# Shaping a nanobody against Alba

The starting design is a 123-residue nanobody with no reliably predicted way of sitting on its target, the DNA/RNA-binding protein Alba.

Alba sequence: MAQAIPDVTENANKPNTQQKPKDRDNFIYIGKKPTMSYVLAVMTQIQGGATDLHIKARGKNISRAVDVAEVVRNRFAQDMSRRISIDTETVEDKAKNKLNVSTIDIRLTK

Starting nanobody: QVQLQESGGGLVQPGGSLRLSCAASGFTISNSTMNWVRQAPGEGREWVSSIEVSEGKTYYADSVKGRFTIARDNVKNTLYLLMDSLKSDDTAVYYCARLDSSLSGSGNPQISWGQGTQVTVSS

All structures and binding outcomes here are computational estimates, and none has been measured. Each round changes the current lead, meaning the best design so far, and is compared with it. Residues are numbered sequentially along each chain, not by an antibody scheme.

## Round 1: N35R

What happens when N35, in the nanobody's CDR1 loop, becomes arginine?

Predicted binding is reduced, and the starting design remains the current lead. A small neutral amide gives way to a long, positively charged side chain. Neither version settles convincingly on Alba, so contacts cannot explain the difference.

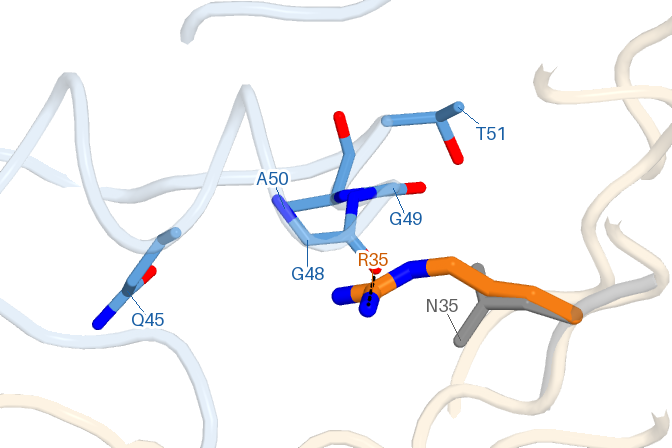
N35R near Alba's Q45, G48 and T51, with the old binder overlaid on the new pose, the old side chain in gray, the new in orange and target residues in blue. These views use one predicted model apiece and draw its polar contacts as dashes; the text follows the consensus of the predictions, so the two can differ.

## Round 2: D100G and I111V

How does the design respond to D100G and I111V, both in CDR3?

It is predicted to bind far better and becomes the current lead. The nanobody now has a defined position: its V111 rests against Alba's M43 and makes a backbone hydrogen bond to Alba's Q47, while its G100 grazes the target's R75 and F76. Glycine's flexibility or valine's smaller bulk may help the loop fit against these helical residues, but the two effects cannot be separated.

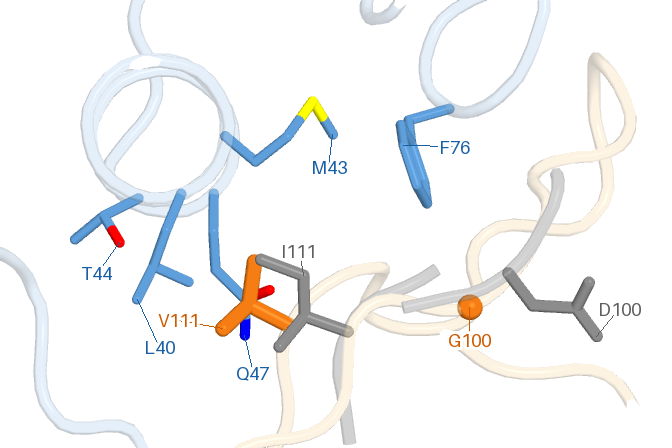
I111V and D100G with Alba's L40, M43, Q47 and F76.

## Round 3: S104N and V111Q

What comes of placing two amides in CDR3, through S104N and V111Q?

The modelled interface deteriorates sharply, and both are dropped. The binder's S104 had no consistent partner, whereas V111 engaged Alba's M43 and Q47. The variant has no dependable placement, perhaps because polar glutamine is a poor substitute for valine beside a methionine.

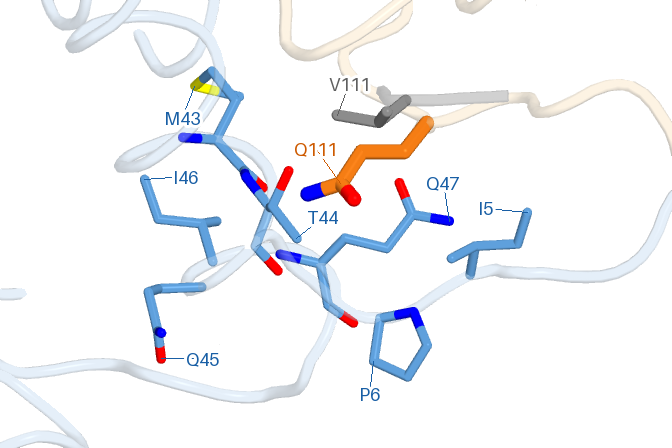
V111Q overlaid on the earlier pose, near Alba's M43, T44 and Q47.

## Round 4: L99I and P109Y

Do L99I and P109Y, also in CDR3, alter the prediction?

Yes, the pair is expected to reduce affinity greatly and is not kept. The binder's L99 nestled among Alba's L40, M43 and F76, and P109 only brushed Alba's Q47. Afterwards no clear binding position emerges. Isoleucine branches closer to the backbone and may fit that hydrophobic patch badly, or replacing proline may reshape the loop.

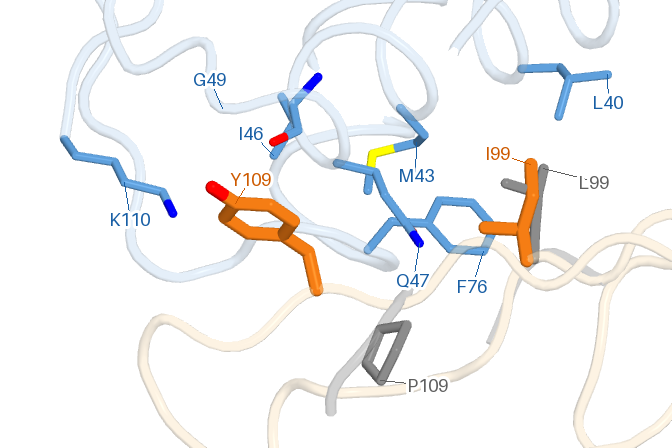
P109Y and L99I overlaid on the earlier pose, with Alba's L40, M43, Q47 and F76.

## Round 5: L99R and S104M

What about L99R together with S104M?

Predicted binding is much reduced, so the current lead stands. The leucine that lay against Alba's L40, M43 and F76 is gone, and the nanobody can no longer be placed reliably. Since its S104 had no steady contact, the likelier cause is a charge aimed at a greasy surface.

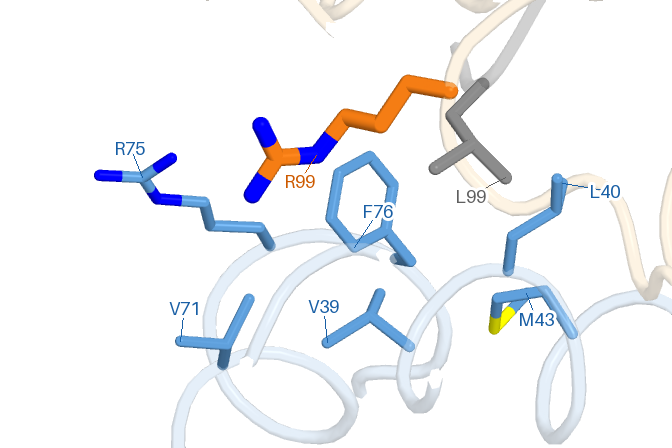
L99R overlaid on the earlier pose, among Alba's L40, M43, R75 and F76.

## Round 6: G100P and S101D

How do the neighbouring CDR3 changes G100P and S101D fare?

They are predicted to destabilize the complex and are set aside. The binder's G100 skimmed Alba's R75 and F76, while P100 skims only F76, and position 101 stays in faint contact with R75. The nanobody shifts, and its E52 loses its packing against Alba's M36. Proline's rigid backbone could be responsible, though this round does not isolate it.

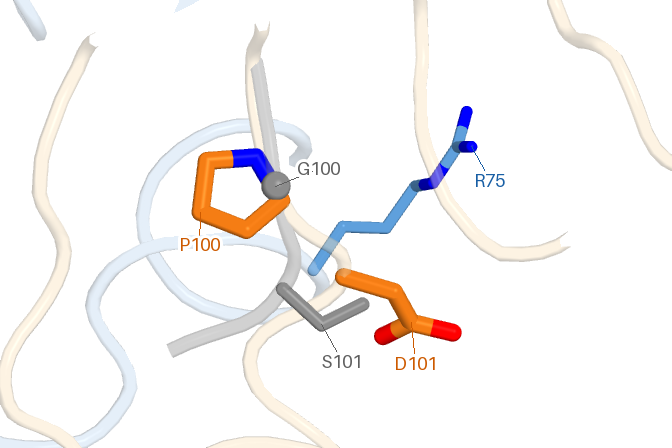
G100P and S101D beside Alba's R75.

## Round 7: S102W

What does tryptophan do in place of S102 in CDR3?

The variant is predicted to bind far worse and is discarded. Serine lay lightly against Alba's R75, F76, A77 and Q78, and with tryptophan the nanobody has no settled position. There may be too little room here for so large a ring.

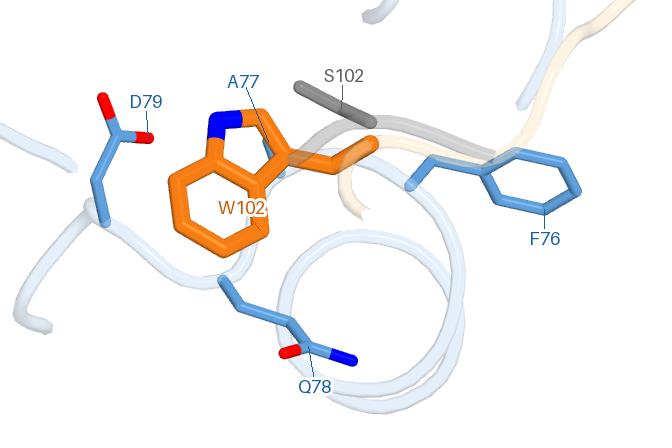
S102W with Alba's F76, A77, Q78 and D79.

## Round 8: L99D

What is the effect of L99D on its own?

The modelled interface deteriorates greatly, and leucine stays. In place of packing against Alba's L40, M43 and F76, aspartate only grazes the target's T35 and M36, with the nanobody in a different orientation. Burying a carboxylate among nonpolar side chains is costly, and this single change supports the idea that leucine is a hydrophobic anchor.

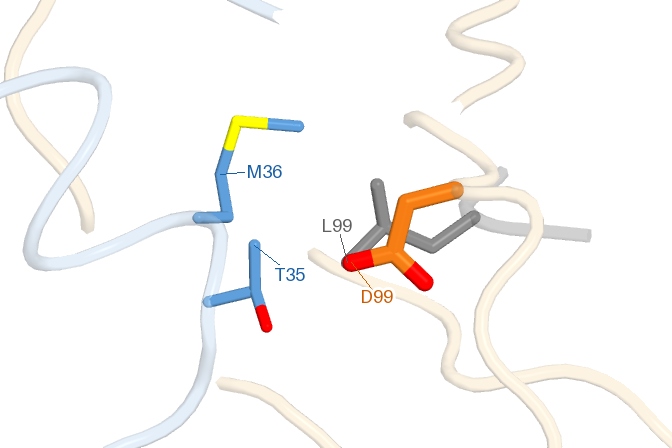
L99D near Alba's T35 and M36, with the old binder overlaid on the new pose.

## Round 9: T33I

How does exchanging T33 for isoleucine in CDR1 play out?

Predicted binding is improved, and T33I joins D100G and I111V in the current lead. Threonine lay against Alba's M36, whereas isoleucine reaches both M36 and F76. The nanobody adjusts its position, and its Q110 gains a hydrogen bond to the backbone of Alba's F76. Trading a hydroxyl for more hydrocarbon plausibly lets this residue bridge two hydrophobic partners.

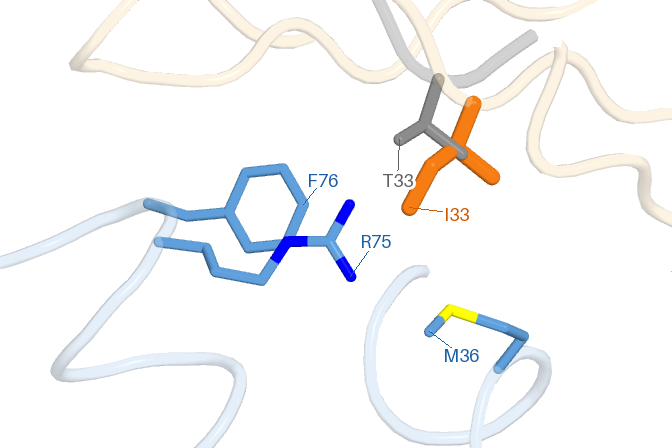
T33I with Alba's M36, R75 and F76.

## Round 10: Y59I and V111Q

What follows when Y59I in CDR2 is combined with V111Q?

The pair is predicted to destabilize the complex severely and goes no further. The binder's Y59 covered Alba's P34 and M36, while V111 met Alba's M43 and Q47. No convincing arrangement remains. Both designs carrying V111Q fare badly, which casts suspicion on glutamine, but losing the aromatic ring may also matter.

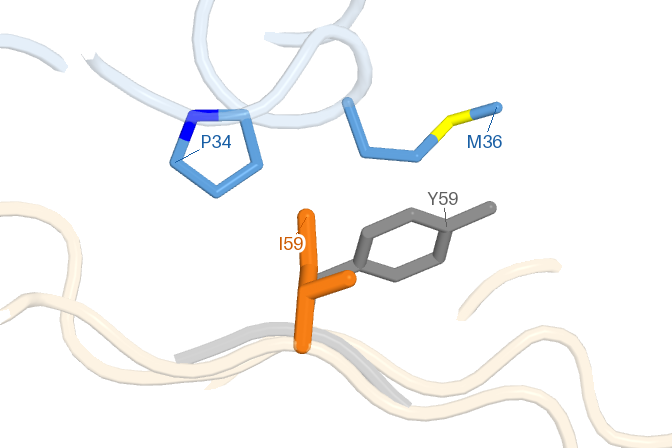
Y59I overlaid on the earlier pose, beside Alba's P34 and M36.

## Round 11: Y59R and P109L

Where do Y59R and P109L take the design?

They are expected to reduce affinity by a wide margin, and neither is retained. Arginine only brushes Alba's M36, where tyrosine lay against both P34 and M36. Leucine, like proline before it, hardly reaches Alba's Q47. The nanobody shifts and brings its framework W47 onto Alba's M36, which apparently does not make up for the lost tyrosine packing.

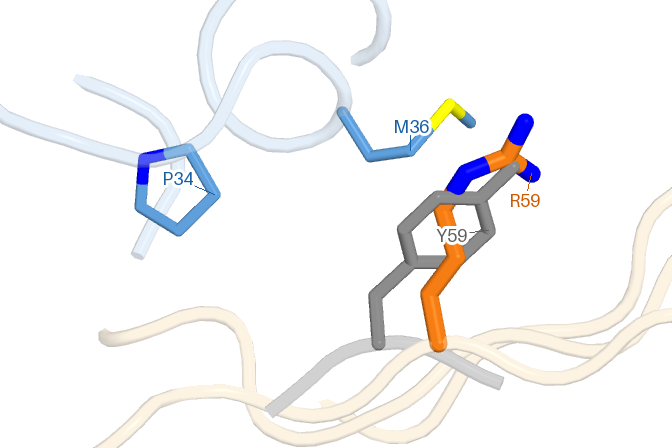
Y59R with Alba's P34 and M36.

## Round 12: S101D

What does S101D do when made alone?

Predicted binding is essentially unchanged, and the current lead keeps serine. That serine has only glancing contact with Alba's R75 and F76, while aspartate forms a salt bridge with the first and packs against the second. The cost of stripping water from the charges may cancel their attraction, so an added contact need not be a gain.

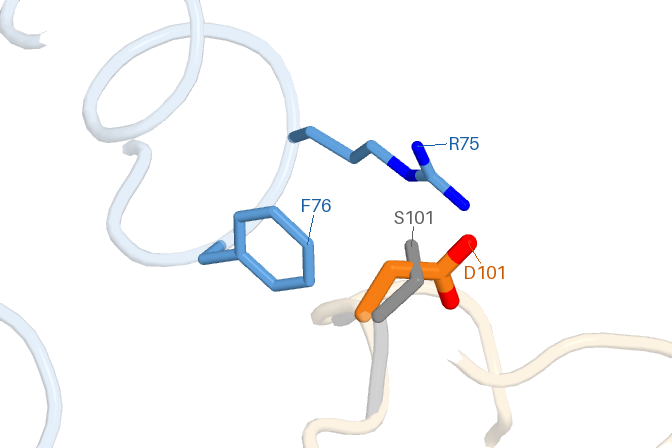
S101D beside Alba's R75 and F76.

## Round 13: I33F

How does phenylalanine compare with the binder's I33?

It is predicted to bind worse, so isoleucine stays. The ring keeps Alba's M36 as a partner but trades F76 for S37. As the nanobody moves, its W47, A97 and L99 pick up Alba's K33, L40 and V39, respectively. However, its E52 loses a salt bridge to Alba's R75, and its Y59 and V111 stop packing against Alba's M36 and Q47. The larger ring seems to push the interface out of register.

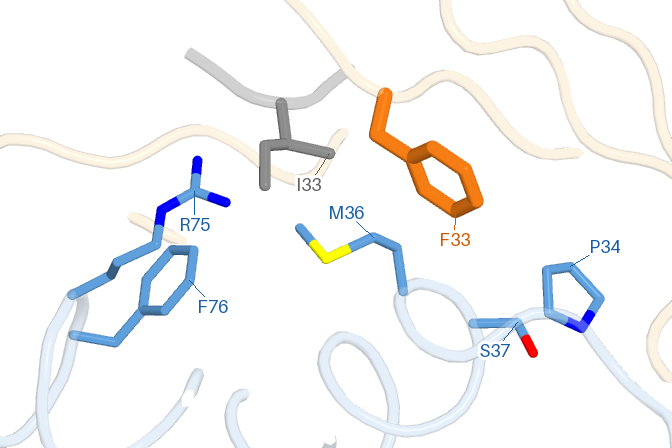
I33F with Alba's M36, S37, R75 and F76.

## Round 14: Y59F and S101L

What results from two more hydrophobic side chains, Y59F and S101L?

The modelled interface deteriorates, and the pair is left behind. Phenylalanine holds on to Alba's M36 but loses tyrosine's contact with P34. Leucine presses against Alba's R75 and F76, which serine merely skimmed. The tyrosine hydroxyl may help seat the ring, or leucine may be an awkward neighbour for a charged arginine.

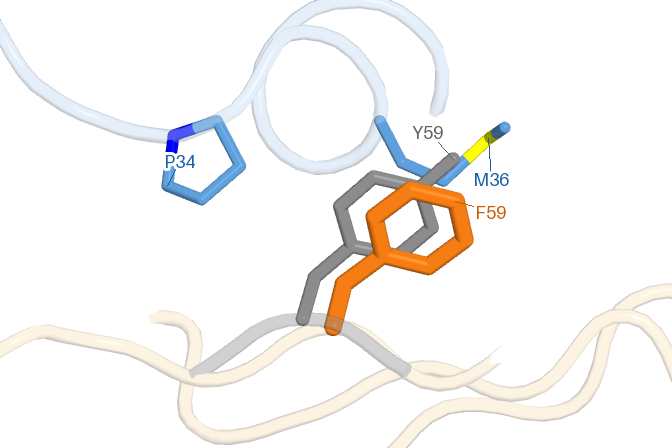
Y59F beside Alba's P34 and M36.

## Round 15: P109K and Q110D

What if CDR3 receives adjacent opposite charges, through P109K and Q110D?

Predicted binding is reduced, leaving the current lead in place. Lysine finds no lasting partner where proline brushed Alba's Q47. Aspartate still meets Alba's M43 but lacks the hydrogen bonds that Q110 made to the target's Q47 and F76 backbone. The shorter side chain may be unable to span this site, and new packing of the binder's R45 against Alba's V8 does not appear to compensate.

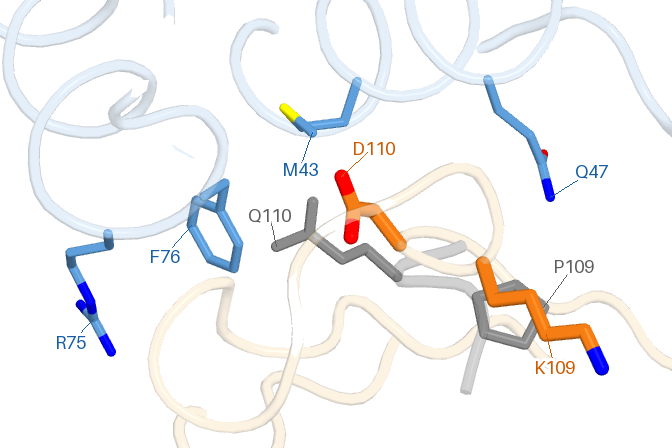
Q110D and P109K with Alba's M43, Q47, R75 and F76.

## Round 16: Q110K and V111I

How does the complex respond to Q110K with V111I?

The combination is expected to reduce affinity and is not adopted. Isoleucine preserves valine's contacts with Alba's M43 and Q47 and adds the target's T44. Lysine, however, only grazes Q47 in the shifted complex, giving up glutamine's packing and hydrogen bonds. That loss is the more plausible cause, although neither change is tested alone.

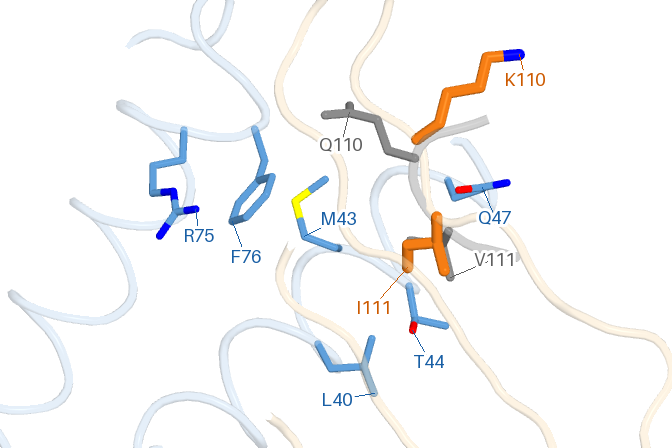
V111I and Q110K with Alba's M43, T44, Q47 and F76.

## The resulting design

Which design comes out best?

It is the one from round 9, carrying T33I, D100G and I111V. It is predicted to bind far better than the start, though confidence in its modelled interface is only moderate.

Final nanobody: QVQLQESGGGLVQPGGSLRLSCAASGFTISNSIMNWVRQAPGEGREWVSSIEVSEGKTYYADSVKGRFTIARDNVKNTLYLLMDSLKSDDTAVYYCARLGSSLSGSGNPQVSWGQGTQVTVSS

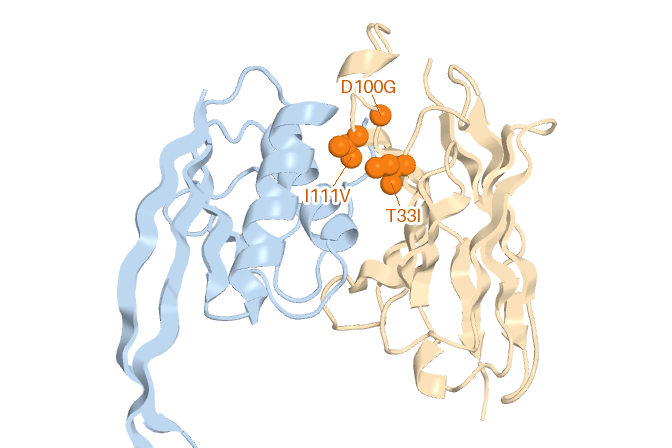
The whole final complex, with Alba in pale blue, the nanobody in pale orange and the side chains that differ from the start as orange spheres.

## What does Alba want from a binder?

The predictions favor close-fitting hydrophobic coverage of Alba's M36, M43 and F76. On the nanobody, that means leucine at 99, a medium-sized aliphatic residue such as isoleucine at 33, and a compact nonpolar one such as valine at 111. The gain with valine comes jointly with glycine at 100.

Around this core, they favor keeping the binder's Y59 over Alba's P34 and M36, and its Q110 for packing and hydrogen bonds, though the evidence for both comes from paired changes. The binder's E52 supplies a salt bridge to Alba's R75, and its N35 and S50 meet Alba's L40 and M36. The framework also takes part, with W47 against Alba's P34 and S37, V37 against Alba's V8, and R45 and W113 against Alba's P6.

The predictions argue against a charge at binder position 99 and against large rings at 33 or 102. More tentatively, they disfavor glutamine at 111, charges at 110 and proline at 100. A new salt bridge from position 101 brings no clear predicted benefit, so on this surface they favor preserving the overall fit above collecting extra contacts.